How an antibody Fv meets a helix and loop on a bacterial DUF2164 protein

The target is a DUF2164 domain-containing protein from bacteria; the sequence shown may be one domain of it. The binder is an antibody Fv, a heavy and a light variable domain that reach the target through their CDR loops.

Target sequence: MKKRSVLDTITLEKAERETLIAEIQTYFSVERDEVLGTIAADMILDFFLDTLGKVTYNKALSDSKYWFQKRLEEISYDYDLLYKKGRS

Starting design: VH: EVQLVESGPGLVQPSQSLSITCTVSGFSLTDYAVHWVRQSPGKGLEWLGVIYSSGTTSYNAAFISRLSITKDNSKSQVFFKMNSLQPNDTAVYYCDRRVRGNEQTAYWGQGTLVTVSA VL: DVLMTQSPLSLPVSLGDQASISCRSSQTTDLILADSAIEWYLQKPGQSPKLLIYKLSKRAYGVPDRFSGSGSGTDFTLKISRVEAEDLGVYYCFQRLPNSKTFGGGTKLEIK

Predicted starting complex, target first:
């Protein structure tokens, strides 16, 4: 397989990106009384997407998988109730 | 102890420039931004601009054409200059250090009254 | 630019009353942190403004717990649970978004 880079990257829609850039700029205003330019905020966003974003993405997948496995176990248990009575 | 003190001319003639010096102590201008605010009877408090620790400035859009803020870090001084004053620029002018993070405190100078004669 | 509209402009009270001051931002935003950019100041006659509330709801150093800030989105409120004589003066809200740093027009708290 030549290219899997799209699957290894968290991508955001333009509007989501713009909102997160503004969130980062607001953080610097409130927490540090500093101005942060759009280019710098965009670089910080990419840094977090490559680090924290991947960790949270994988955790969300793991939590979803666990939830789904539990639902499958419940379905399997209910399936056993279909057997005719008298098998004891 | 943190202090900010404004020093200005008091009286300015119409169309002339206003220069105010904010002298700070108890902190470094390389660590903190200094903001400028004025207070007039007609408009209450107005935020005018800021000079950040880096030397980058931001200005209120209504004043950007005639306002310049500079500083000298080694002298602990911030310089406020506003051109083309008119009588409605009569106000008390403040410099201040804003709260940030969880510091819990903001510091304001006592203010300097600037009167633009009619 | 963003406007911060305060109401009422004048709030006459008796000592011991509750007081409520409203501040509304002209700009809606989806920013989670926008609420944290709200501050409240009190200016007593002859004095510089003093910080009361920062980050929407946190009391500044030395501010009594009868002061509380709240709100979300575009609507913000300062409440004083029991007004004392030392609380009289003009109250201002302030929003410190990166592209907009704006005071409200002020609310004068005064005795009836």

Residues are numbered sequentially along each chain as shown, not by an antibody scheme. A residue marked heavy or light is the binder's; all others are the target's.

The site is a helical stretch from Thr19 to Arg32 that runs into a loop, Asp33 to Leu36. Much of it is acidic (Glu23, Glu31, Asp33, Glu34), with small or greasy spots at Ala22, Val30 and Val35 and polar ones at Gln25, Thr26 and Ser29. In the starting design, the light chain covers most of the helical part. Light Leu31 lies against Ala22 and Glu23, light Lys55 forms a salt bridge with Glu31, and light Arg96 forms one with Asp33. The heavy chain covers the turn into the loop, with heavy His35 and heavy Arg100 at Asp33 and heavy Tyr52 along Asp33, Glu34 and Val35.

Every structure and every verdict below is a prediction model's opinion of the interface, not a laboratory measurement. Each variant is made from the baseline, the best design so far, and replaces it only if it is predicted to be better.

1. The first variant carries the edits light D30S (CDR-L1) and light K101E (CDR-L3). It is about as good a predicted binder as the baseline, which stays. Light Asp30 only grazes the target's Glu23, and light Ser30 does the same. Light Lys101 sits at the margin near Ser29, and light Glu101 stays there, just as loosely. Nearby, light Ile32 loses its packing against Glu23. Both edited side chains are at the rim, which probably explains why even a reversal of charge at light 101 makes little difference.

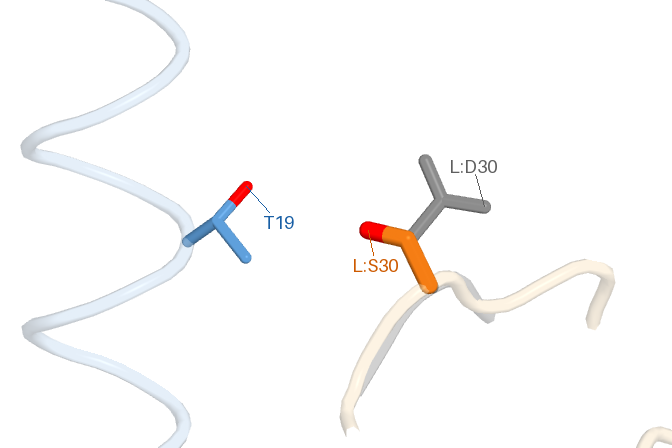
Light D30S near the target's Thr19, with the old side chain in gray, the new one in orange and the target in blue. Throughout, dashed lines are the polar contacts of just the one model drawn; some don't hold up in repeat predictions, and the text doesn't count them.

2. This variant pairs light L97K with light P98Q, neighbors in CDR-L3. It is a better predicted binder and becomes the baseline. Light Pro98 rests against the target's Gln25 and Thr26. Light Gln98 instead lies against Ala22 and Gln25, its side chain hydrogen bonds with Gln25, and its backbone hydrogen bonds with Thr26. Light Leu97 has slight contact with Thr26 and Ser29; light Lys97 keeps only the touch on Thr26. A likely reason for the gain is that glutamine brings a polar side chain to a polar patch, where proline has none to offer. Still, the two edits arrive together, so the credit can't be assigned.

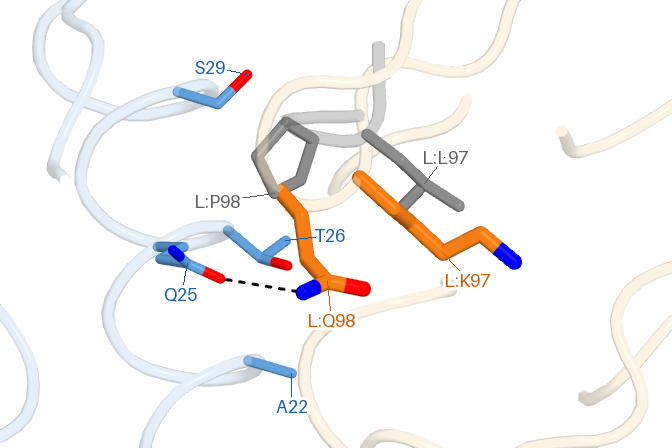
Light P98Q and light L97K beside the target's Ala22, Gln25, Thr26 and Ser29.

3. Next come heavy Y52H in CDR-H2 and heavy V99T in CDR-H3. The result is level with the baseline as a predicted binder, so the baseline is unchanged. Heavy Tyr52 spreads over the target's Asp33, Glu34 and Val35. Heavy His52 gives up Asp33, keeps the other two, and adds a side-chain hydrogen bond to the backbone of Val35. Heavy Val99 lightly meets Val30, while heavy Thr99 lightly meets Asp33. Around Val35, heavy Ser58 and light Asn99 move in as heavy Thr56 moves off. The smaller histidine seems to trade surface contact for a polar one, with no net benefit.

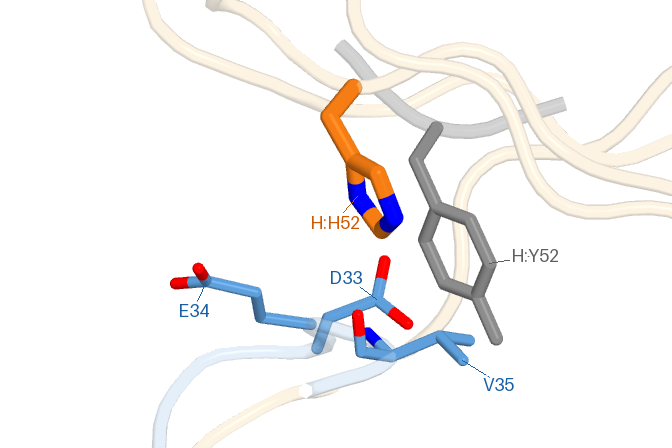
Heavy Y52H at the target's Asp33, Glu34 and Val35.

4. Here the edits are heavy H35I in CDR-H1 and light K97N in CDR-L3. This is a far poorer predicted binder, and the baseline stays. Heavy His35 both hydrogen bonds with the target's Asp33 and packs against it. The model can't place heavy Ile35 or light Asn97 with confidence, so their new contacts can't be read. Isoleucine has no polar group to offer an acidic residue, which makes the heavy edit the likelier culprit. Light Lys97 had only a glancing touch on Thr26 to lose, but the pair is not separated.

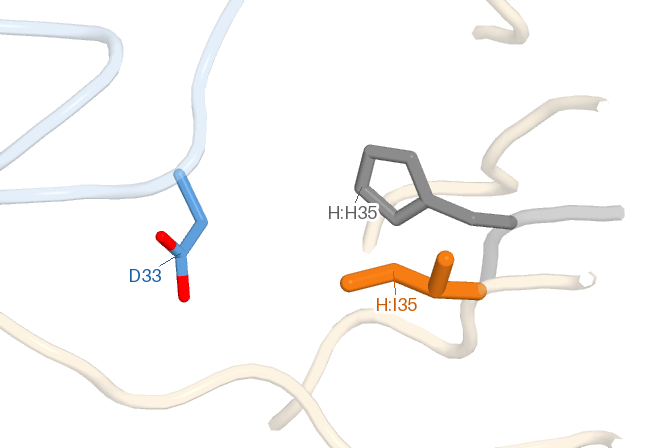
Heavy H35I at the target's Asp33.

5. Heavy Y52D in CDR-H2 is combined with light D30Y in CDR-L1. The variant is a better predicted binder, and it is the new baseline. Heavy Tyr52 covers the target's Asp33, Glu34 and Val35. Heavy Asp52 leaves Asp33, stays against Glu34 and Val35, and hydrogen bonds through its side chain to the backbone of Val35. Light Asp30 has no steady contact, whereas light Tyr30 lightly reaches Thr19. Heavy Ser58 now packs against Val35, and the side chain of light Asn99 hydrogen bonds to the backbone of Leu36. The smaller, polar aspartate may suit the exposed loop backbone. That can't be the whole story, because heavy His52 made the same kind of bond without a gain, and light D30Y may contribute.

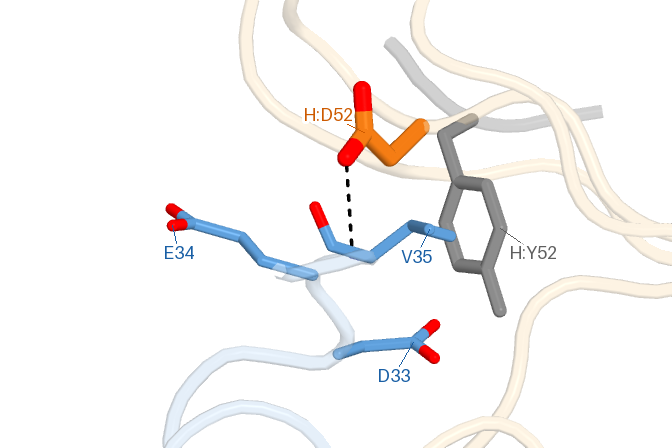
Heavy Y52D at the target's Asp33, Glu34 and Val35.

6. The edits are heavy D52Y, which restores the starting residue in CDR-H2, and heavy R100S in CDR-H3. Together they give a far poorer predicted binder, and the baseline holds. Heavy Tyr52 regains its contact with the target's Asp33 but loses the hydrogen bond to the backbone of Val35. Heavy Arg100 lies against Arg32 and Asp33; heavy Ser100 keeps only Arg32. Heavy Gly101 also loses its backbone bond with Val30. Light Gln98 shifts from Ala22 toward Val35 and Leu36. Serine is small and uncharged, so the lost positive charge beside Asp33 probably matters, though heavy D52Y may add to the drop.

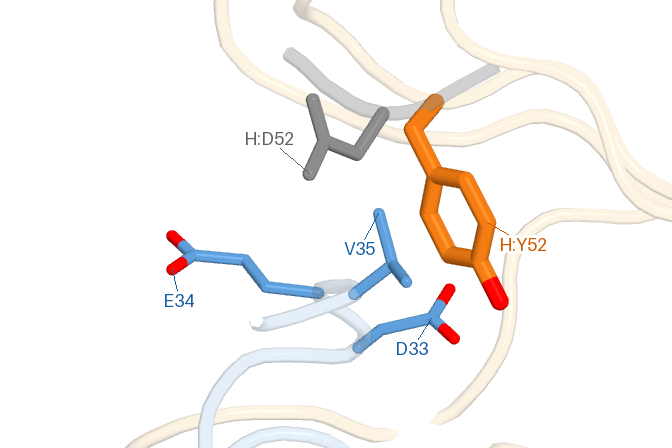
Heavy D52Y at the target's Asp33, Glu34 and Val35.

7. This variant has heavy A33G in CDR-H1 and light K101R in CDR-L3. As a predicted binder it matches the baseline, which is kept. Heavy Ala33 makes slight contact with the target's Asp33, and heavy Gly33 does no more. Light Lys101 skims Ser29, while light Arg101 forms a side-chain hydrogen bond with it. One added polar contact at the rim appears to be worth little here.

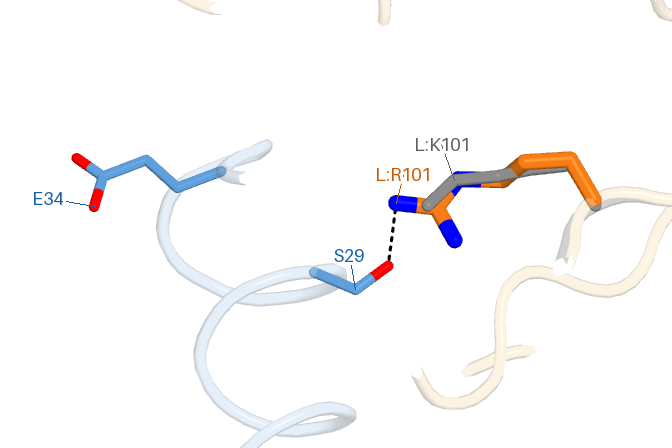
Light K101R near the target's Ser29 and Glu34.

8. Two light-chain edits come next: light L33F in CDR-L1 and light K55Y in CDR-L2. The variant is a poorer predicted binder, and the baseline remains. Light Phe33 repeats the listed contacts of light Leu33: a backbone hydrogen bond to the target's Glu23, and packing against Thr26 and Tyr27. Light Lys55 rests on Val30 and forms a salt bridge with Glu31. Light Tyr55 touches both residues and hydrogen bonds with Glu31, but it carries no positive charge. Losing that charge opposite an acid is a plausible cause, although the bulk of phenylalanine can't be ruled out.

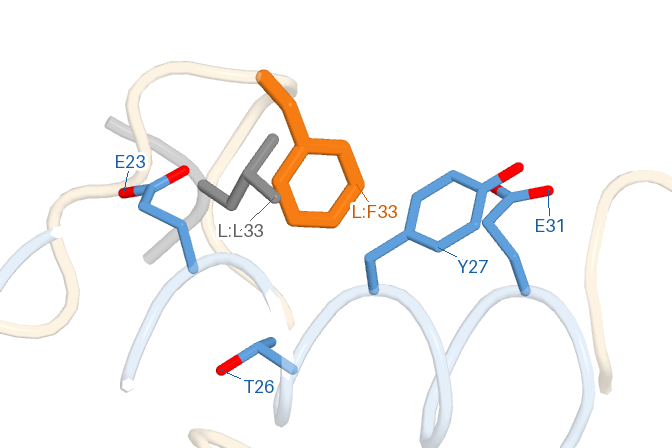
Light L33F near the target's Glu23, Thr26, Tyr27 and Glu31, with the old binder laid onto the new pose.

9. Heavy T57E and heavy S58G change adjacent CDR-H2 positions. The outcome is a predicted binder on a par with the baseline, which is retained. Heavy Thr57 and heavy Glu57 both have only marginal contact with the target's Val35. Heavy Ser58 packs against Val35, but heavy Gly58, lacking a side chain, just grazes it. Heavy Asp52 also loses its packing on Val35, and light Lys101 gains a hydrogen bond with Ser29. These contacts at the edge of the loop look dispensable.

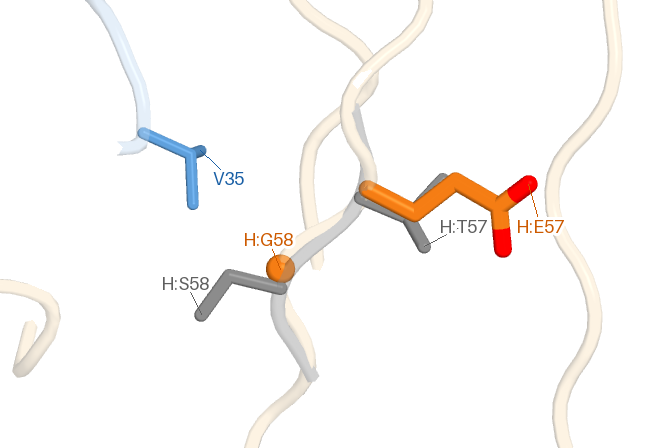
Heavy S58G and heavy T57E at the target's Val35.

10. The edits are heavy R100G in CDR-H3 and light Q98P in CDR-L3, the latter a return to the starting residue. This is a far poorer predicted binder, so the baseline stands. Heavy Arg100 packs against the target's Arg32 and Asp33; heavy Gly100 has only faint contact with Val30, Glu31 and Asp33. Light Pro98 lies on Gln25 and Thr26 but loses both hydrogen bonds that light Gln98 makes there. Heavy Gly101 loses its bond with Val30, and light Asn99 its bond with the backbone of Leu36. Removing a charged side chain and a polar one probably hurts, in shares that can't be told apart.

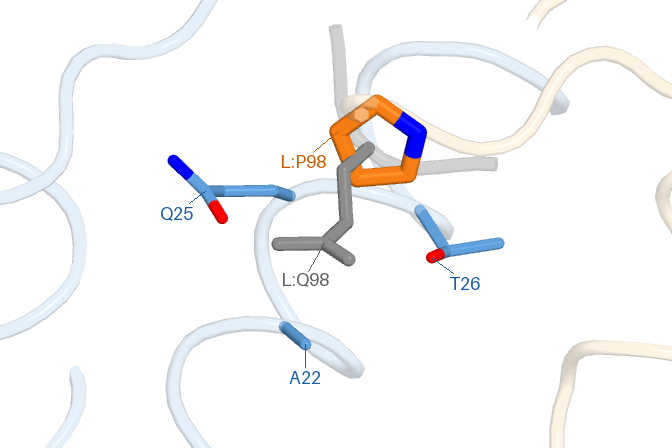
Light Q98P beside the target's Ala22, Gln25 and Thr26.

11. Light L31R in CDR-L1 is paired with light K55H in CDR-L2. The variant is a far poorer predicted binder, and the baseline is unchanged. Light Leu31 nestles against the target's Ala22 and Glu23, while light Arg31 only skims Glu23. Light His55 still rests on Val30 but lacks the salt bridge to Glu31 that light Lys55 makes. Light Gln98 loses its hydrogen bond with Gln25. A long, charged arginine seems a poor replacement for a greasy leucine beside alanine, even with an acid nearby; the loss at light 55 may count as well.

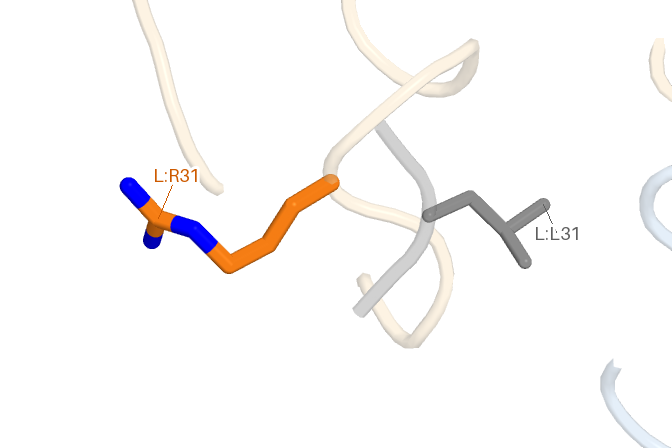
Light L31R, with the old binder laid onto the new pose and no target residue close enough to be drawn.

12. The pair here is heavy D52L in CDR-H2 and heavy R100G in CDR-H3. It makes a far poorer predicted binder, and the baseline is kept. Heavy Asp52 contacts the target's Glu34 and Val35 and bonds to the backbone of Val35; heavy Leu52 keeps only Glu34. Heavy Gly100 again has just faint contact, now with Val30 and Glu31. Leucine can't form a side-chain hydrogen bond and glycine carries no charge, so either edit could contribute.

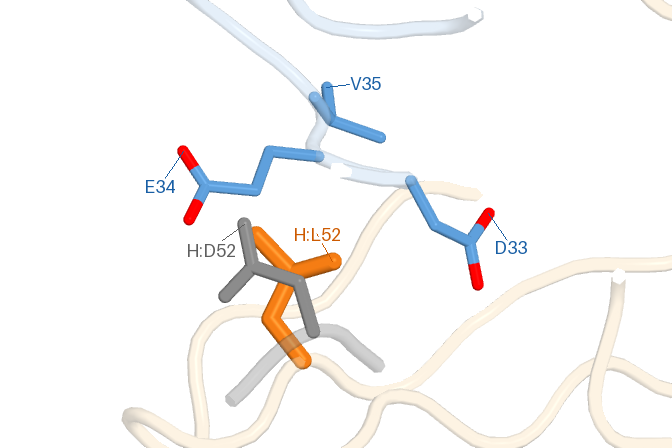
Heavy D52L at the target's Asp33, Glu34 and Val35.

13. Heavy T56S and heavy T57V are both in CDR-H2. They leave the predicted binder about equal to the baseline, which stays. Heavy Ser56 packs against the target's Val35 as heavy Thr56 does, and heavy Val57 makes the same slight contact as heavy Thr57. These are small side chains replaced by others of similar size, which fits the unchanged outcome.

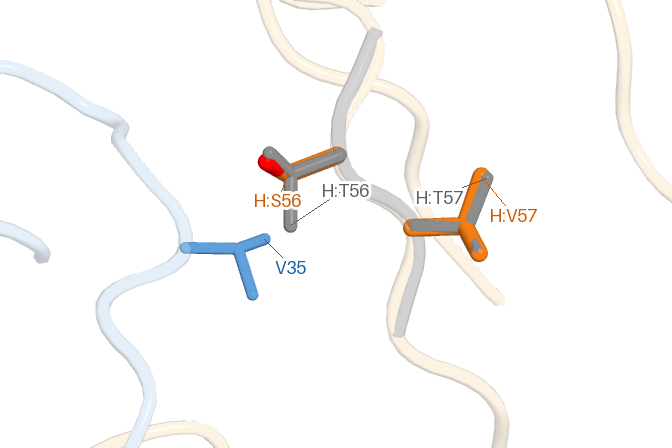
Heavy T56S and heavy T57V at the target's Val35.

14. Light R96E and light N99W both fall in CDR-L3. The variant is a far poorer predicted binder, and the baseline remains. Light Arg96 hydrogen bonds with the target's Ser29, packs against Val30 and forms a salt bridge with Asp33. Light Glu96 keeps some contact with Ser29 and Val30 but loses the salt bridge. Light Trp99 gives up the bond to the backbone of Leu36 for a slight touch on Gln25. Putting a negative charge where a positive one faced an acid is the likeliest harm, though the bulky tryptophan may share the blame.

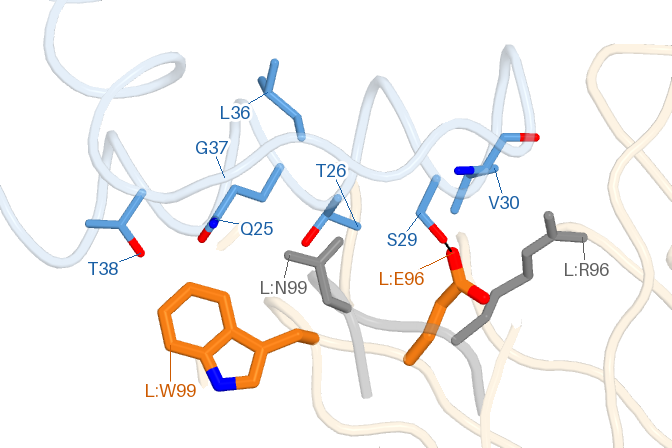
Light R96E and light N99W near the target's Gln25, Thr26, Ser29, Val30, Leu36, Gly37 and Thr38.

15. This variant joins heavy R100Y in CDR-H3 with light L31Y in CDR-L1. It is a far poorer predicted binder, and the baseline is not replaced. Heavy Tyr100 packs against the target's Glu31, Arg32 and Asp33, one residue more than heavy Arg100. Light Tyr31 keeps Ala22 and Glu23 and adds packing and a hydrogen bond with Thr26. Light Gln98, however, loses its contacts with Gln25. The direct contacts alone don't explain so large a drop; the missing positive charge at heavy 100 is one possible reason.

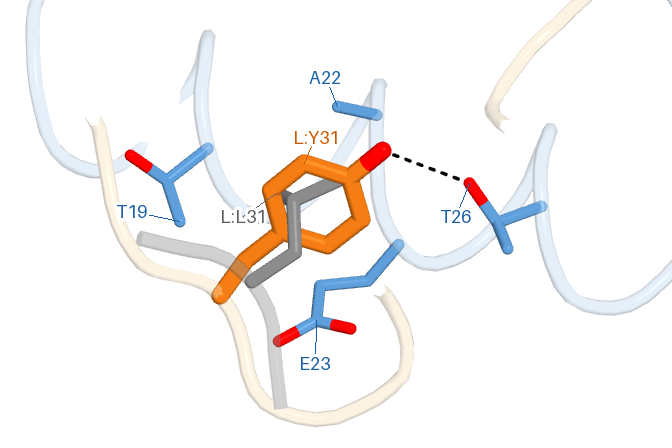
Light L31Y beside the target's Thr19, Ala22, Glu23 and Thr26.

The best design overall is the variant from paragraph 5. It differs from the start by light L97K, light P98Q, heavy Y52D and light D30Y, and is a better predicted binder than the start. Its interface is modelled with moderate confidence.

Final design: VH: EVQLVESGPGLVQPSQSLSITCTVSGFSLTDYAVHWVRQSPGKGLEWLGVIDSSGTTSYNAAFISRLSITKDNSKSQVFFKMNSLQPNDTAVYYCDRRVRGNEQTAYWGQGTLVTVSA VL: DVLMTQSPLSLPVSLGDQASISCRSSQTTYLILADSAIEWYLQKPGQSPKLLIYKLSKRAYGVPDRFSGSGSGTDFTLKISRVEAEDLGVYYCFQRKQNSKTFGGGTKLEIK

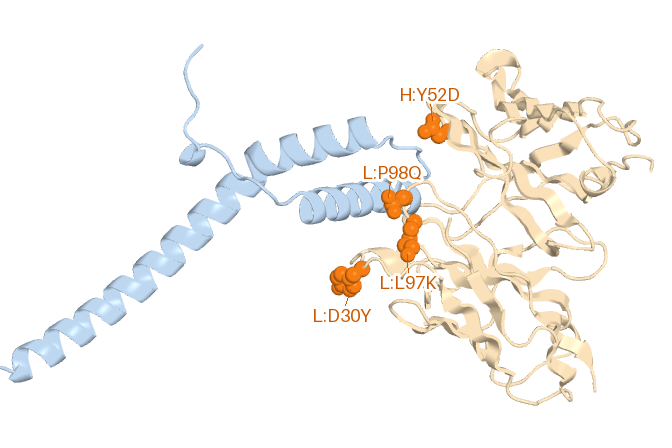
The whole final complex, with the target in pale blue, the binder in pale orange and the side chains that differ from the start as orange spheres.

What this target wants, as far as the predictions show, is positive charge facing its acids. They favor arginine at heavy 100, where serine, glycine and tyrosine all come with large drops, and at light 96, near Asp33. They favor lysine at light 55, opposite Glu31, over tyrosine or histidine. Each of these losses includes a second edit, so none is proven alone. Heavy His35 is best kept for its polar contact with Asp33, on the evidence of one paired variant.

Beside Ala22 and Glu23, the predictions favor leucine at light 31 over arginine or tyrosine. Glutamine at light 98 suits the polar patch at Gln25 and Thr26, and aspartate at heavy 52 suits the backbone near Val35, though both arrived with partners and neither is isolated. Heavy 33, 56, 57 and 58 and light 101 tolerate the changes tried, so they offer room to vary but little sign of gain. The main things to avoid are removing positive charge near Asp33 and Glu31, and judging a design by its number of contacts alone.